Student: The target is barstar, the barnase inhibitor, from Zymobacter palmae: MSIAIIEGKAIEKEKDVYVQVASQIDFGVGYGYNYHAFLDRLGYDLERPIHIVWKDHAVSKDVLGRDFDRLVDLMEQIKRDDERFCPEGERFTFSLE

The starting antibody Fv is: VH: EVQLVESGGGLVQPGGSLRLSCAASGYTYTILPIHWVRQAPGKGLEWIGGIHHRSGGTIFSPKFKGRFTISADTSKNTAYLQMNSLRAEDTAVYYCARFGPLGFFPYWGQGTLVTVSS VL: DIQMTQSPSSLSASVGDRVTITCRASSSISSSLLHWYQQKPGKAPKLLIYSYDYLESGVPSRFSGSRSGTDFTLTISSLQPEDFATYYCQQSYDLTTFGQGTKVEIK

Folding the sequences together gives this model.
Amino acid sequence: MSIAIIEGKAIEKEKDVYVQVASQIDFGVGYGYNYHAFLDRLGYDLERPIHIVWKDHAVSKDVLGRDFDRLVDLMEQIKRDDERFCPEGERFTFSLE
Amino acid sequence: EVQLVESGGGLVQPGGSLRLSCAASGYTYTILPIHWVRQAPGKGLEWIGGIHHRSGGTIFSPKFKGRFTISADTSKNTAYLQMNSLRAEDTAVYYCARFGPLGFFPYWGQGTLVTVSS
Amino acid sequence: DIQMTQSPSSLSASVGDRVTITCRASSSISSSLLHWYQQKPGKAPKLLIYSYDYLESGVPSRFSGSRSGTDFTLTISSLQPEDFATYYCQQSYDLTTFGQGTKVEIK
């Protein structure tokens, strides 16, 4: 199980999410620390299981606005896709705390 | 740069079968999630279905369930659309496209024409 | 199934005009899961806008998207000759469906 914790109070810009997650889960060589690189790694490239915890997410939402909503929607769609096609124990999951 | 190339289109009689291929290149990882979309002459885009990149599971529009199947060969970075019991209304350009995590299609092939002529 | 209804089905406009195209979902969908495509004759569709208002890389800033309830709008602020095309919306909230398309013709 690969686990990453996003410290929501330490998020000042979108890139901080990409940096925090990649410091805890190996995103591999050539990772670009941007939205498209994050979605490709998380959605397709990385082996499961993976779990992301976004602590103090409301603070992050205030800072990031609709970019926060887009990242949560991305993670929700990846989670739903894995629920449809993958057995338990081989899924991406996440929680907002 | 990701490129998708469809092949296998052509003229087929009603009731016949045809297998389309979608070869992917320019990606640093294995097979991408490939979906198929068709467009009849002068008509709009119609989603057929796709294959999940990790599990190999398939999903289909209810309209196409049963006659069409989708598979992939990861060693060739190629997805396939097997079409059986073809009808005149299946005449269309068939596109393959890379499915994104939010369900948009950032990369498309140029399409392959299938003509079903009675 | 979620149906996407575009209006108008076609329009004619002059270079420099502001053009709007509307796509209505048959039921509520997440706005992050509504996307727009441009298709020129004889070519594959091209992604313009994802998640209703995020421009794909390389798309000119004259294209924009907006939302009001179940209505999504694509706007071209100043129509250019290269914008002659058919435009499609697409939802990914429940399976995938495309709108019927809107053909934009330049006078």

Tutor: All structures and binding outcomes here are computed predictions, not measurements.

Student: Numbering each chain sequentially, what does heavy-chain His52→Tyr do to affinity?

Tutor: It lowers predicted affinity sharply. In CDR-H2, the histidine hydrogen-bonds to target Asp81 and rests against Phe85. The variant has no reliable pose, so the cause is unclear. The starting design stays.

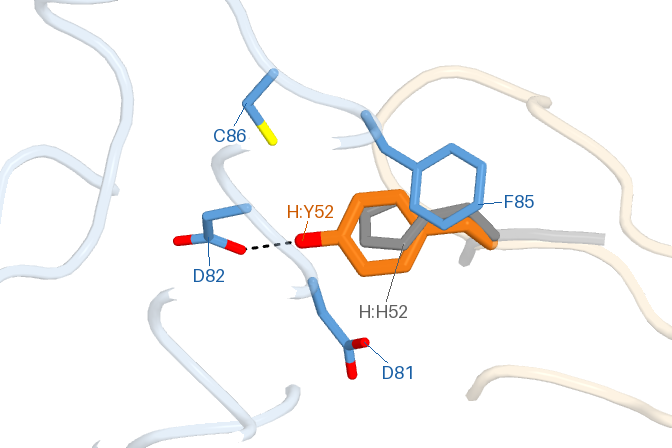
Heavy-chain His52→Tyr, with the old side chain gray, the new one orange, and target Asp81, Asp82, Phe85 and Cys86 blue. In every panel, a dashed line is a polar contact in that particular model; a bond that most other predictions lack is treated as absent in the text.

Student: Does the heavy-chain Leu32→Arg variant retain less affinity than the start?

Tutor: No, it is predicted to hold more, and becomes the best design so far. The CDR-H1 leucine has no stable contact, whereas arginine lies against target Tyr44 and forms a salt bridge with Asp45. Its long stem and positive tip probably suit this aromatic and acidic pair. Nearby contacts also shift, with heavy-chain Arg54 gaining a salt bridge to target Asp82.

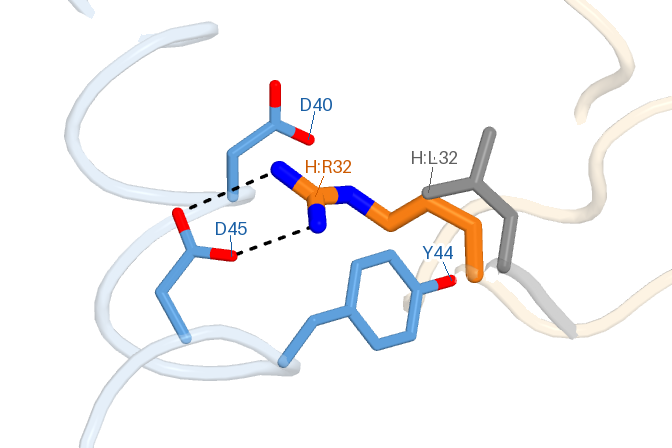
Heavy-chain Leu32→Arg beside target Asp40, Tyr44 and Asp45.

Student: If that design acquires heavy-chain Gly57→Thr, which way does binding move?

Tutor: Far downward, by prediction, so glycine stays. It only grazes target Phe85, and the variant cannot be placed reliably. CDR-H2 may need glycine's small size or backbone freedom here.

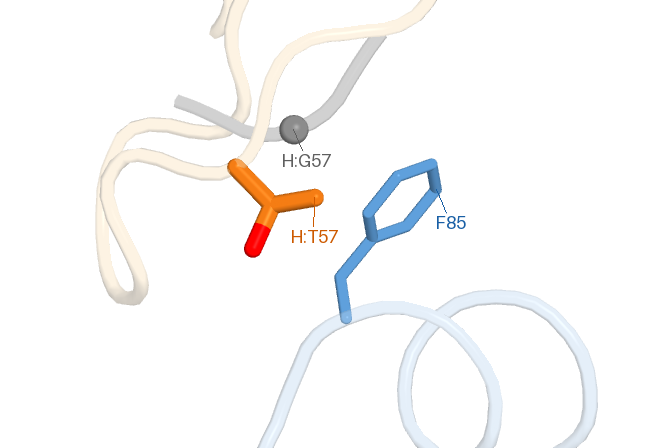
Heavy-chain Gly57→Thr near target Phe85.

Student: What do heavy-chain Ile59→Val/Phe99→Val and light-chain Ser32→Tyr/Leu33→Val do together?

Tutor: They lower predicted affinity and are dropped. Light-chain Tyr32 still touches target Asp73 but lacks serine's hydrogen bond to it, and heavy-chain residue 59 shifts from target Arg84 to Phe85. The other two positions keep their contacts. The lost bond may matter, but no mutation is isolated.

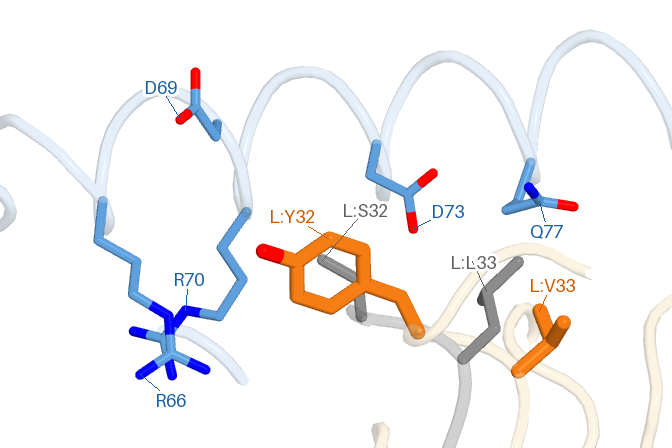
Light-chain Ser32→Tyr/Leu33→Val with target Arg70, Asp73 and Gln77.

Student: Does the heavy-chain Tyr29→Phe variant retain less affinity than the best design so far?

Tutor: No, predicted affinity is about the same, and tyrosine stays. Phenylalanine loses a hydrogen bond to the target Val29 backbone and packing against Arg41 and Asp45, suggesting these contacts add little.

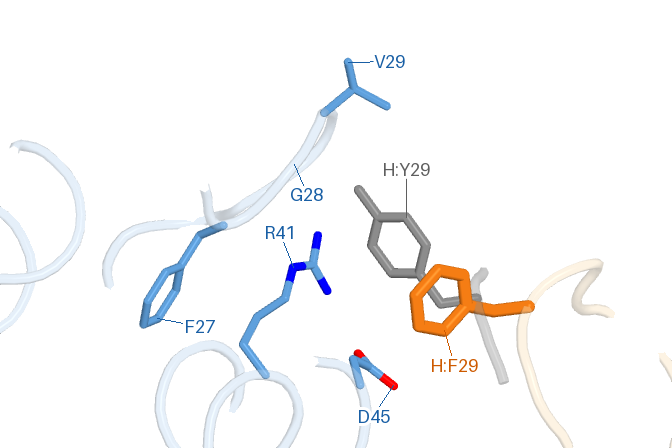
Heavy-chain Tyr29→Phe near target Val29, Arg41 and Asp45.

Student: Where would binding move with heavy-chain Arg32→Phe/His52→Tyr and light-chain Asp53→Ser/Tyr54→Phe?

Tutor: Far downward in the prediction, so none is kept. No dependable pose emerges. The mutations remove groups that form salt bridges with target Asp45 and Arg66 and hydrogen bonds with Asp81 and Asp67, but their separate costs are unknown.

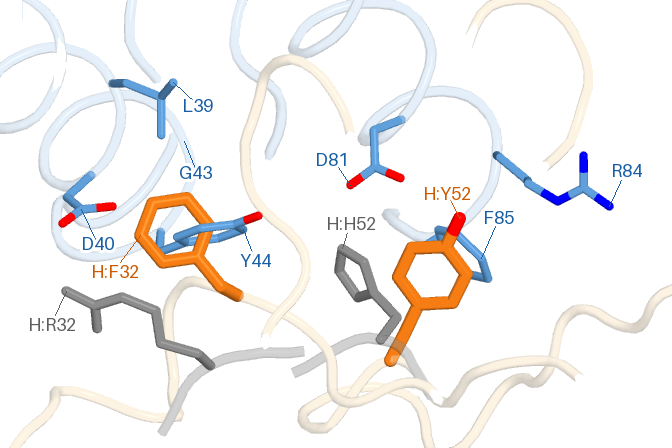
Heavy-chain Arg32→Phe/His52→Tyr laid onto the earlier design's pose, with target Tyr44, Asp81 and Phe85.

Student: What does heavy-chain Pro101→Ser do to affinity?

Tutor: It lowers predicted affinity, so proline stays. This CDR-H3 ring nestles among target Leu39, Tyr44, Leu74 and Ile78. Serine adds hydrogen bonds to target Tyr44 but loses packing against it and Leu74, apparently a poor trade in a hydrophobic patch.

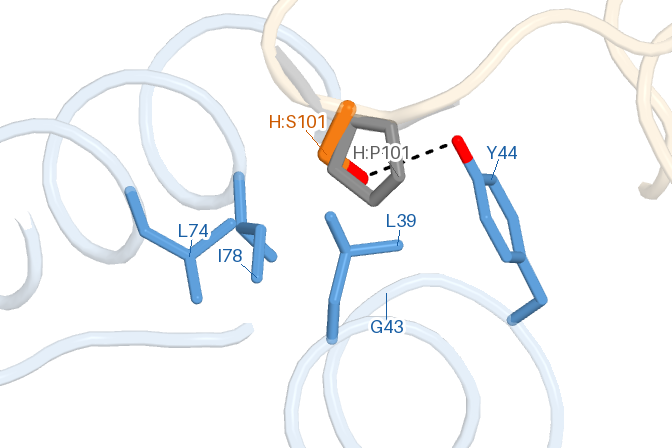
Heavy-chain Pro101→Ser among target Leu39, Tyr44, Leu74 and Ile78.

Student: Is less affinity retained with heavy-chain Pro33→Asn/Arg54→Thr and light-chain Tyr52→Phe?

Tutor: Yes, far less is predicted, and the variant is discarded. Beforehand, the proline lies against target Tyr44, the arginine bonds to target Asp82 and the Gly43 backbone, and the tyrosine just brushes target Arg66. The heavy-chain positions seem to have more to lose, but there is no trustworthy pose to check.

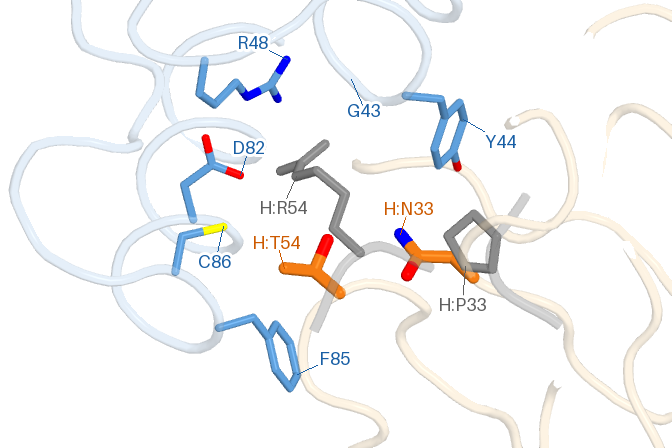
Heavy-chain Pro33→Asn/Arg54→Thr with target Gly43, Tyr44, Arg48 and Asp82.

Student: Suppose the best design so far acquires heavy-chain Gly100→Asp. Which way does binding go?

Tutor: Upward, the prediction says, and the mutation is carried forward. Glycine's backbone hydrogen-bonds to target Tyr44, while aspartate only skims Leu39 and Tyr44. The contacts do not explain the gain.

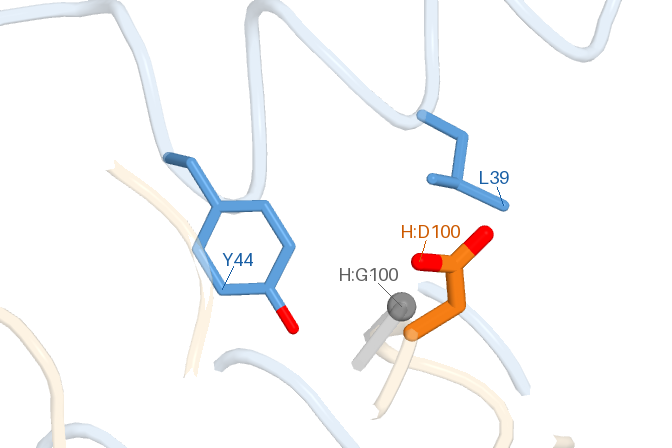
Heavy-chain Gly100→Asp beside target Leu39 and Tyr44.

Student: What does heavy-chain Pro101→Leu do?

Tutor: It lowers computed affinity, so proline remains. Leucine keeps target Tyr44 and Ile78 but exchanges Leu39 and Leu74 for Gly43 and Asp81. Since serine also falls short, proline's compact, rigid shape probably matters beyond its hydrophobicity.

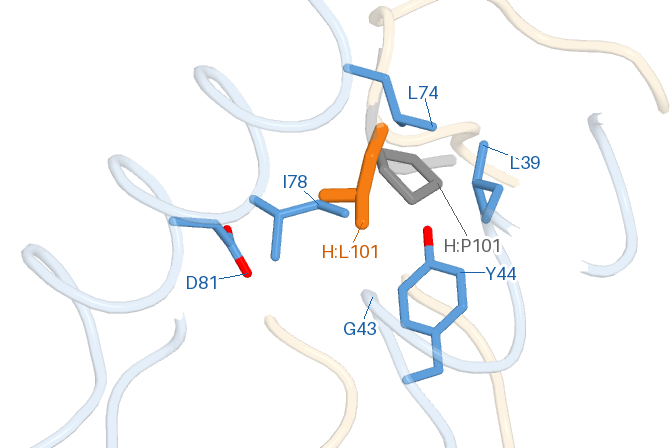
Heavy-chain Pro101→Leu among target Leu39, Tyr44, Leu74, Ile78 and Asp81.

Student: Does heavy-chain His52→Asn/Ser55→Asp/Phe99→Leu/Asp100→Asn leave less affinity?

Tutor: Yes, less is predicted, and the set is dropped. Heavy-chain Asn52 lacks the hydrogen bond to target Asp81, and heavy-chain Asp55 largely loses serine's contact with target Phe85. The new leucine preserves a backbone bond to target Tyr44, while heavy-chain Asn100 settles against target Leu39. The CDR-H2 losses may outweigh the contacts gained.

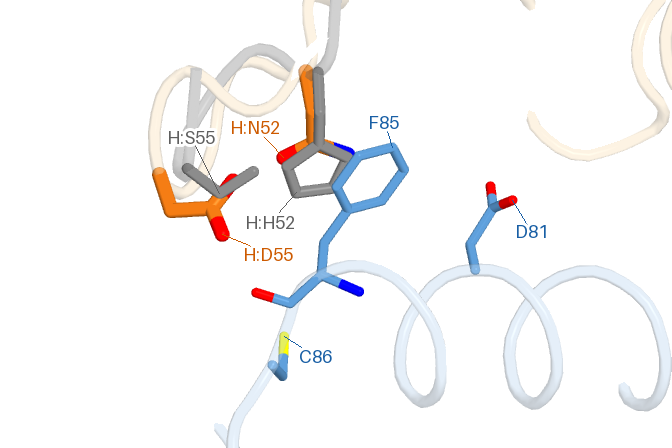
Heavy-chain His52→Asn/Ser55→Asp near target Asp81, Phe85 and Cys86.

Student: In which direction would heavy-chain Ile59→Asp move binding?

Tutor: Downward, as modelled, so isoleucine stays. Packing against target Arg84 gives way to a salt bridge with it. That charge pair may not repay the lost nonpolar contact and the cost of shedding water.

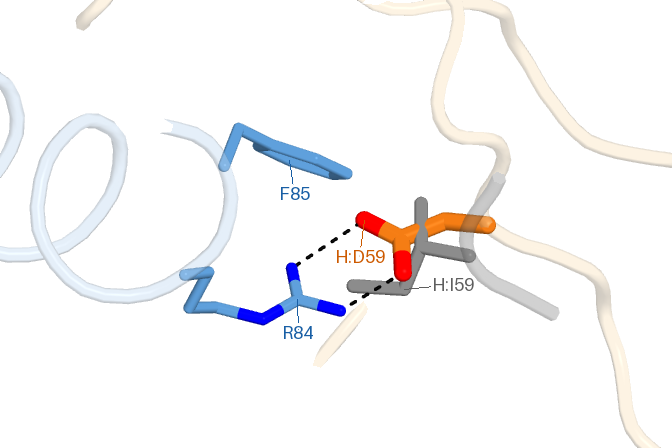
Heavy-chain Ile59→Asp beside target Arg84 and Phe85.

Student: What happens to affinity with heavy-chain Arg32→Gln and light-chain Tyr52→Phe/Tyr93→Phe?

Tutor: It is predicted to fall, so these are not kept. Glutamine still meets target Tyr44 but lacks arginine's salt bridges, which by now reach both Asp40 and Asp45. Light-chain residue 52 loses target Arg66, while light-chain residue 93 grazes target Arg80 either way. The missing charge is a plausible cause, though not isolated.

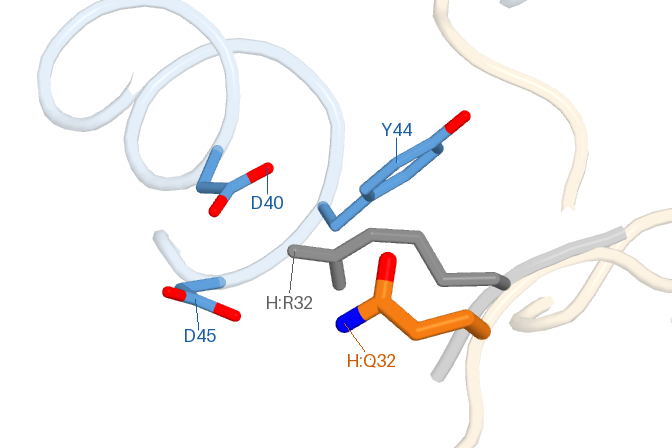
Heavy-chain Arg32→Gln with target Asp40, Tyr44 and Asp45.

Student: Does the variant with heavy-chain His52→Tyr/Ser55→Asn/Phe99→Arg and light-chain Thr96→Trp retain less affinity?

Tutor: No, it is predicted to hold more, and becomes the best design so far. Heavy-chain Tyr52 lies across target Asp81, Phe85 and Cys86, hydrogen-bonding to Asp82 instead of Asp81. Heavy-chain Arg99 keeps the backbone bond to target Tyr44 and adds a salt bridge to Asp81. The asparagine replaces packing against target Phe85 with a bond to its backbone, and the tryptophan just reaches target Arg84.

Since the same tyrosine fares badly alone in the starting design, context matters. Perhaps arginine compensates by taking over target Asp81, but no variant tests that separately.

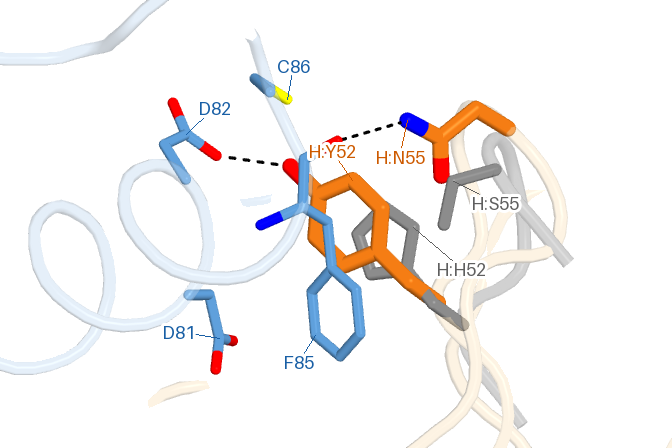
Heavy-chain His52→Tyr/Ser55→Asn with target Asp81, Asp82, Phe85 and Cys86.

Student: If this design acquires heavy-chain Phe104→Met and light-chain Ser30→Asn/Leu33→Pro, where does binding go?

Tutor: Upward, by prediction, and all three are kept. Heavy-chain residue 104 has no lasting target contact either way, the asparagine loses serine's bond to target Asp73, and proline meets target Gln77 as leucine does. These contacts do not explain the gain. It may be indirect: among other shifts, hydrogen bonds form from the heavy-chain Asp100 backbone to target Tyr44 and from light-chain Tyr50 to target Arg70.

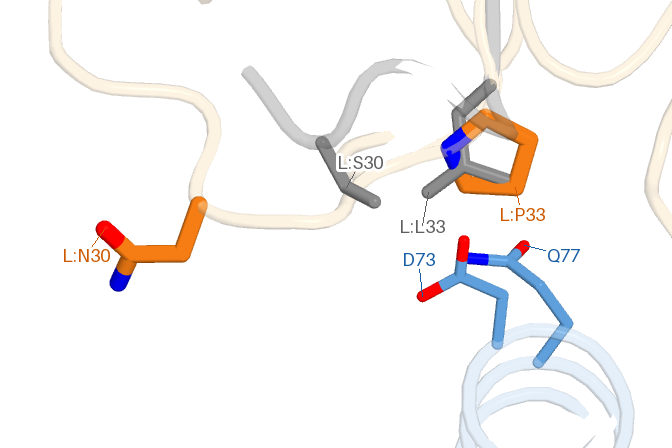
Light-chain Ser30→Asn/Leu33→Pro near target Asp73 and Gln77.

Student: What do heavy-chain Asp100→Leu/Pro101→Ile and light-chain Ser51→Gln do to affinity?

Tutor: They lower predicted affinity greatly and are discarded. Leucine loses packing against target Leu39 and the backbone bond to Tyr44. Isoleucine gains such a bond but loses target Gly43, and glutamine gives up serine's hydrogen bonds to target Arg66. The larger side chains may fit poorly, though their effects cannot be separated.

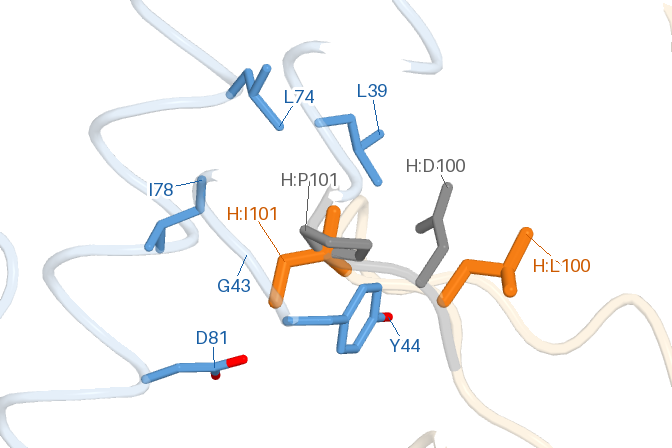
Heavy-chain Asp100→Leu/Pro101→Ile among target Leu39, Gly43, Tyr44 and Ile78.

Student: Does the light-chain Ser51→Pro variant retain less affinity?

Tutor: Yes, less is expected, so serine stays. It bonds to target Arg66 through both backbone and side chain. Proline, lacking a hydroxyl and an amide hydrogen, makes neither bond and merely brushes target Asp73. Light-chain Tyr50 also loses its bond to target Arg70. These losses probably explain the drop.

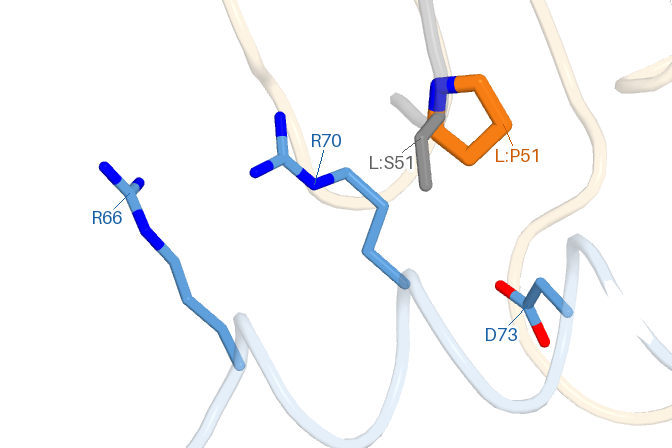
Light-chain Ser51→Pro with target Arg66, Arg70 and Asp73.

Student: Which design is best overall?

Tutor: The one carrying heavy-chain Leu32→Arg/His52→Tyr/Ser55→Asn/Phe99→Arg/Gly100→Asp/Phe104→Met and light-chain Ser30→Asn/Leu33→Pro/Thr96→Trp. Its interface is confidently modelled, and it is predicted to bind far better than the start. Its sequence is: VH: EVQLVESGGGLVQPGGSLRLSCAASGYTYTIRPIHWVRQAPGKGLEWIGGIYHRNGGTIFSPKFKGRFTISADTSKNTAYLQMNSLRAEDTAVYYCARRDPLGMFPYWGQGTLVTVSS VL: DIQMTQSPSSLSASVGDRVTITCRASSSINSSPLHWYQQKPGKAPKLLIYSYDYLESGVPSRFSGSRSGTDFTLTISSLQPEDFATYYCQQSYDLWTFGQGTKVEIK

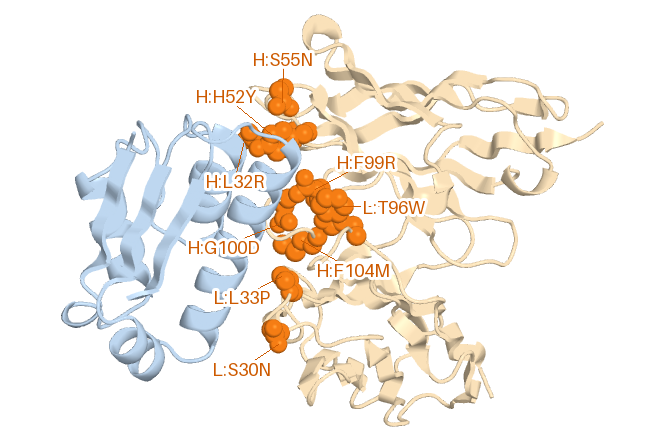
The whole final complex, with the target pale blue, the binder pale orange and side chains that differ from the start as orange spheres.

Student: What does this target want from a binder?

Tutor: The predictions favor a compact heavy-chain Pro101 against target Leu39, Tyr44 and Ile78, with positive side chains meeting the surrounding acids: heavy-chain Arg32 at target Asp45, and heavy-chain Arg99 at target Asp81. The latter is supported only as part of a set that includes heavy-chain Tyr52 and Asn55, which supply packing and hydrogen bonds around target Phe85. Heavy-chain Arg54 bonds to the target backbone, and heavy-chain Asp100 is preferred to glycine for unclear reasons. Target Arg66 and Arg70 are met by hydroxyls, aromatic rings and an acid, from light-chain Tyr50 through Tyr54.

The predictions disfavor serine or leucine at heavy-chain 101, threonine at heavy-chain 57, aspartate at heavy-chain 59, proline at light-chain 51, and heavy-chain Tyr52 introduced alone. They also caution against giving up nonpolar packing just to gain a hydrogen bond or salt bridge.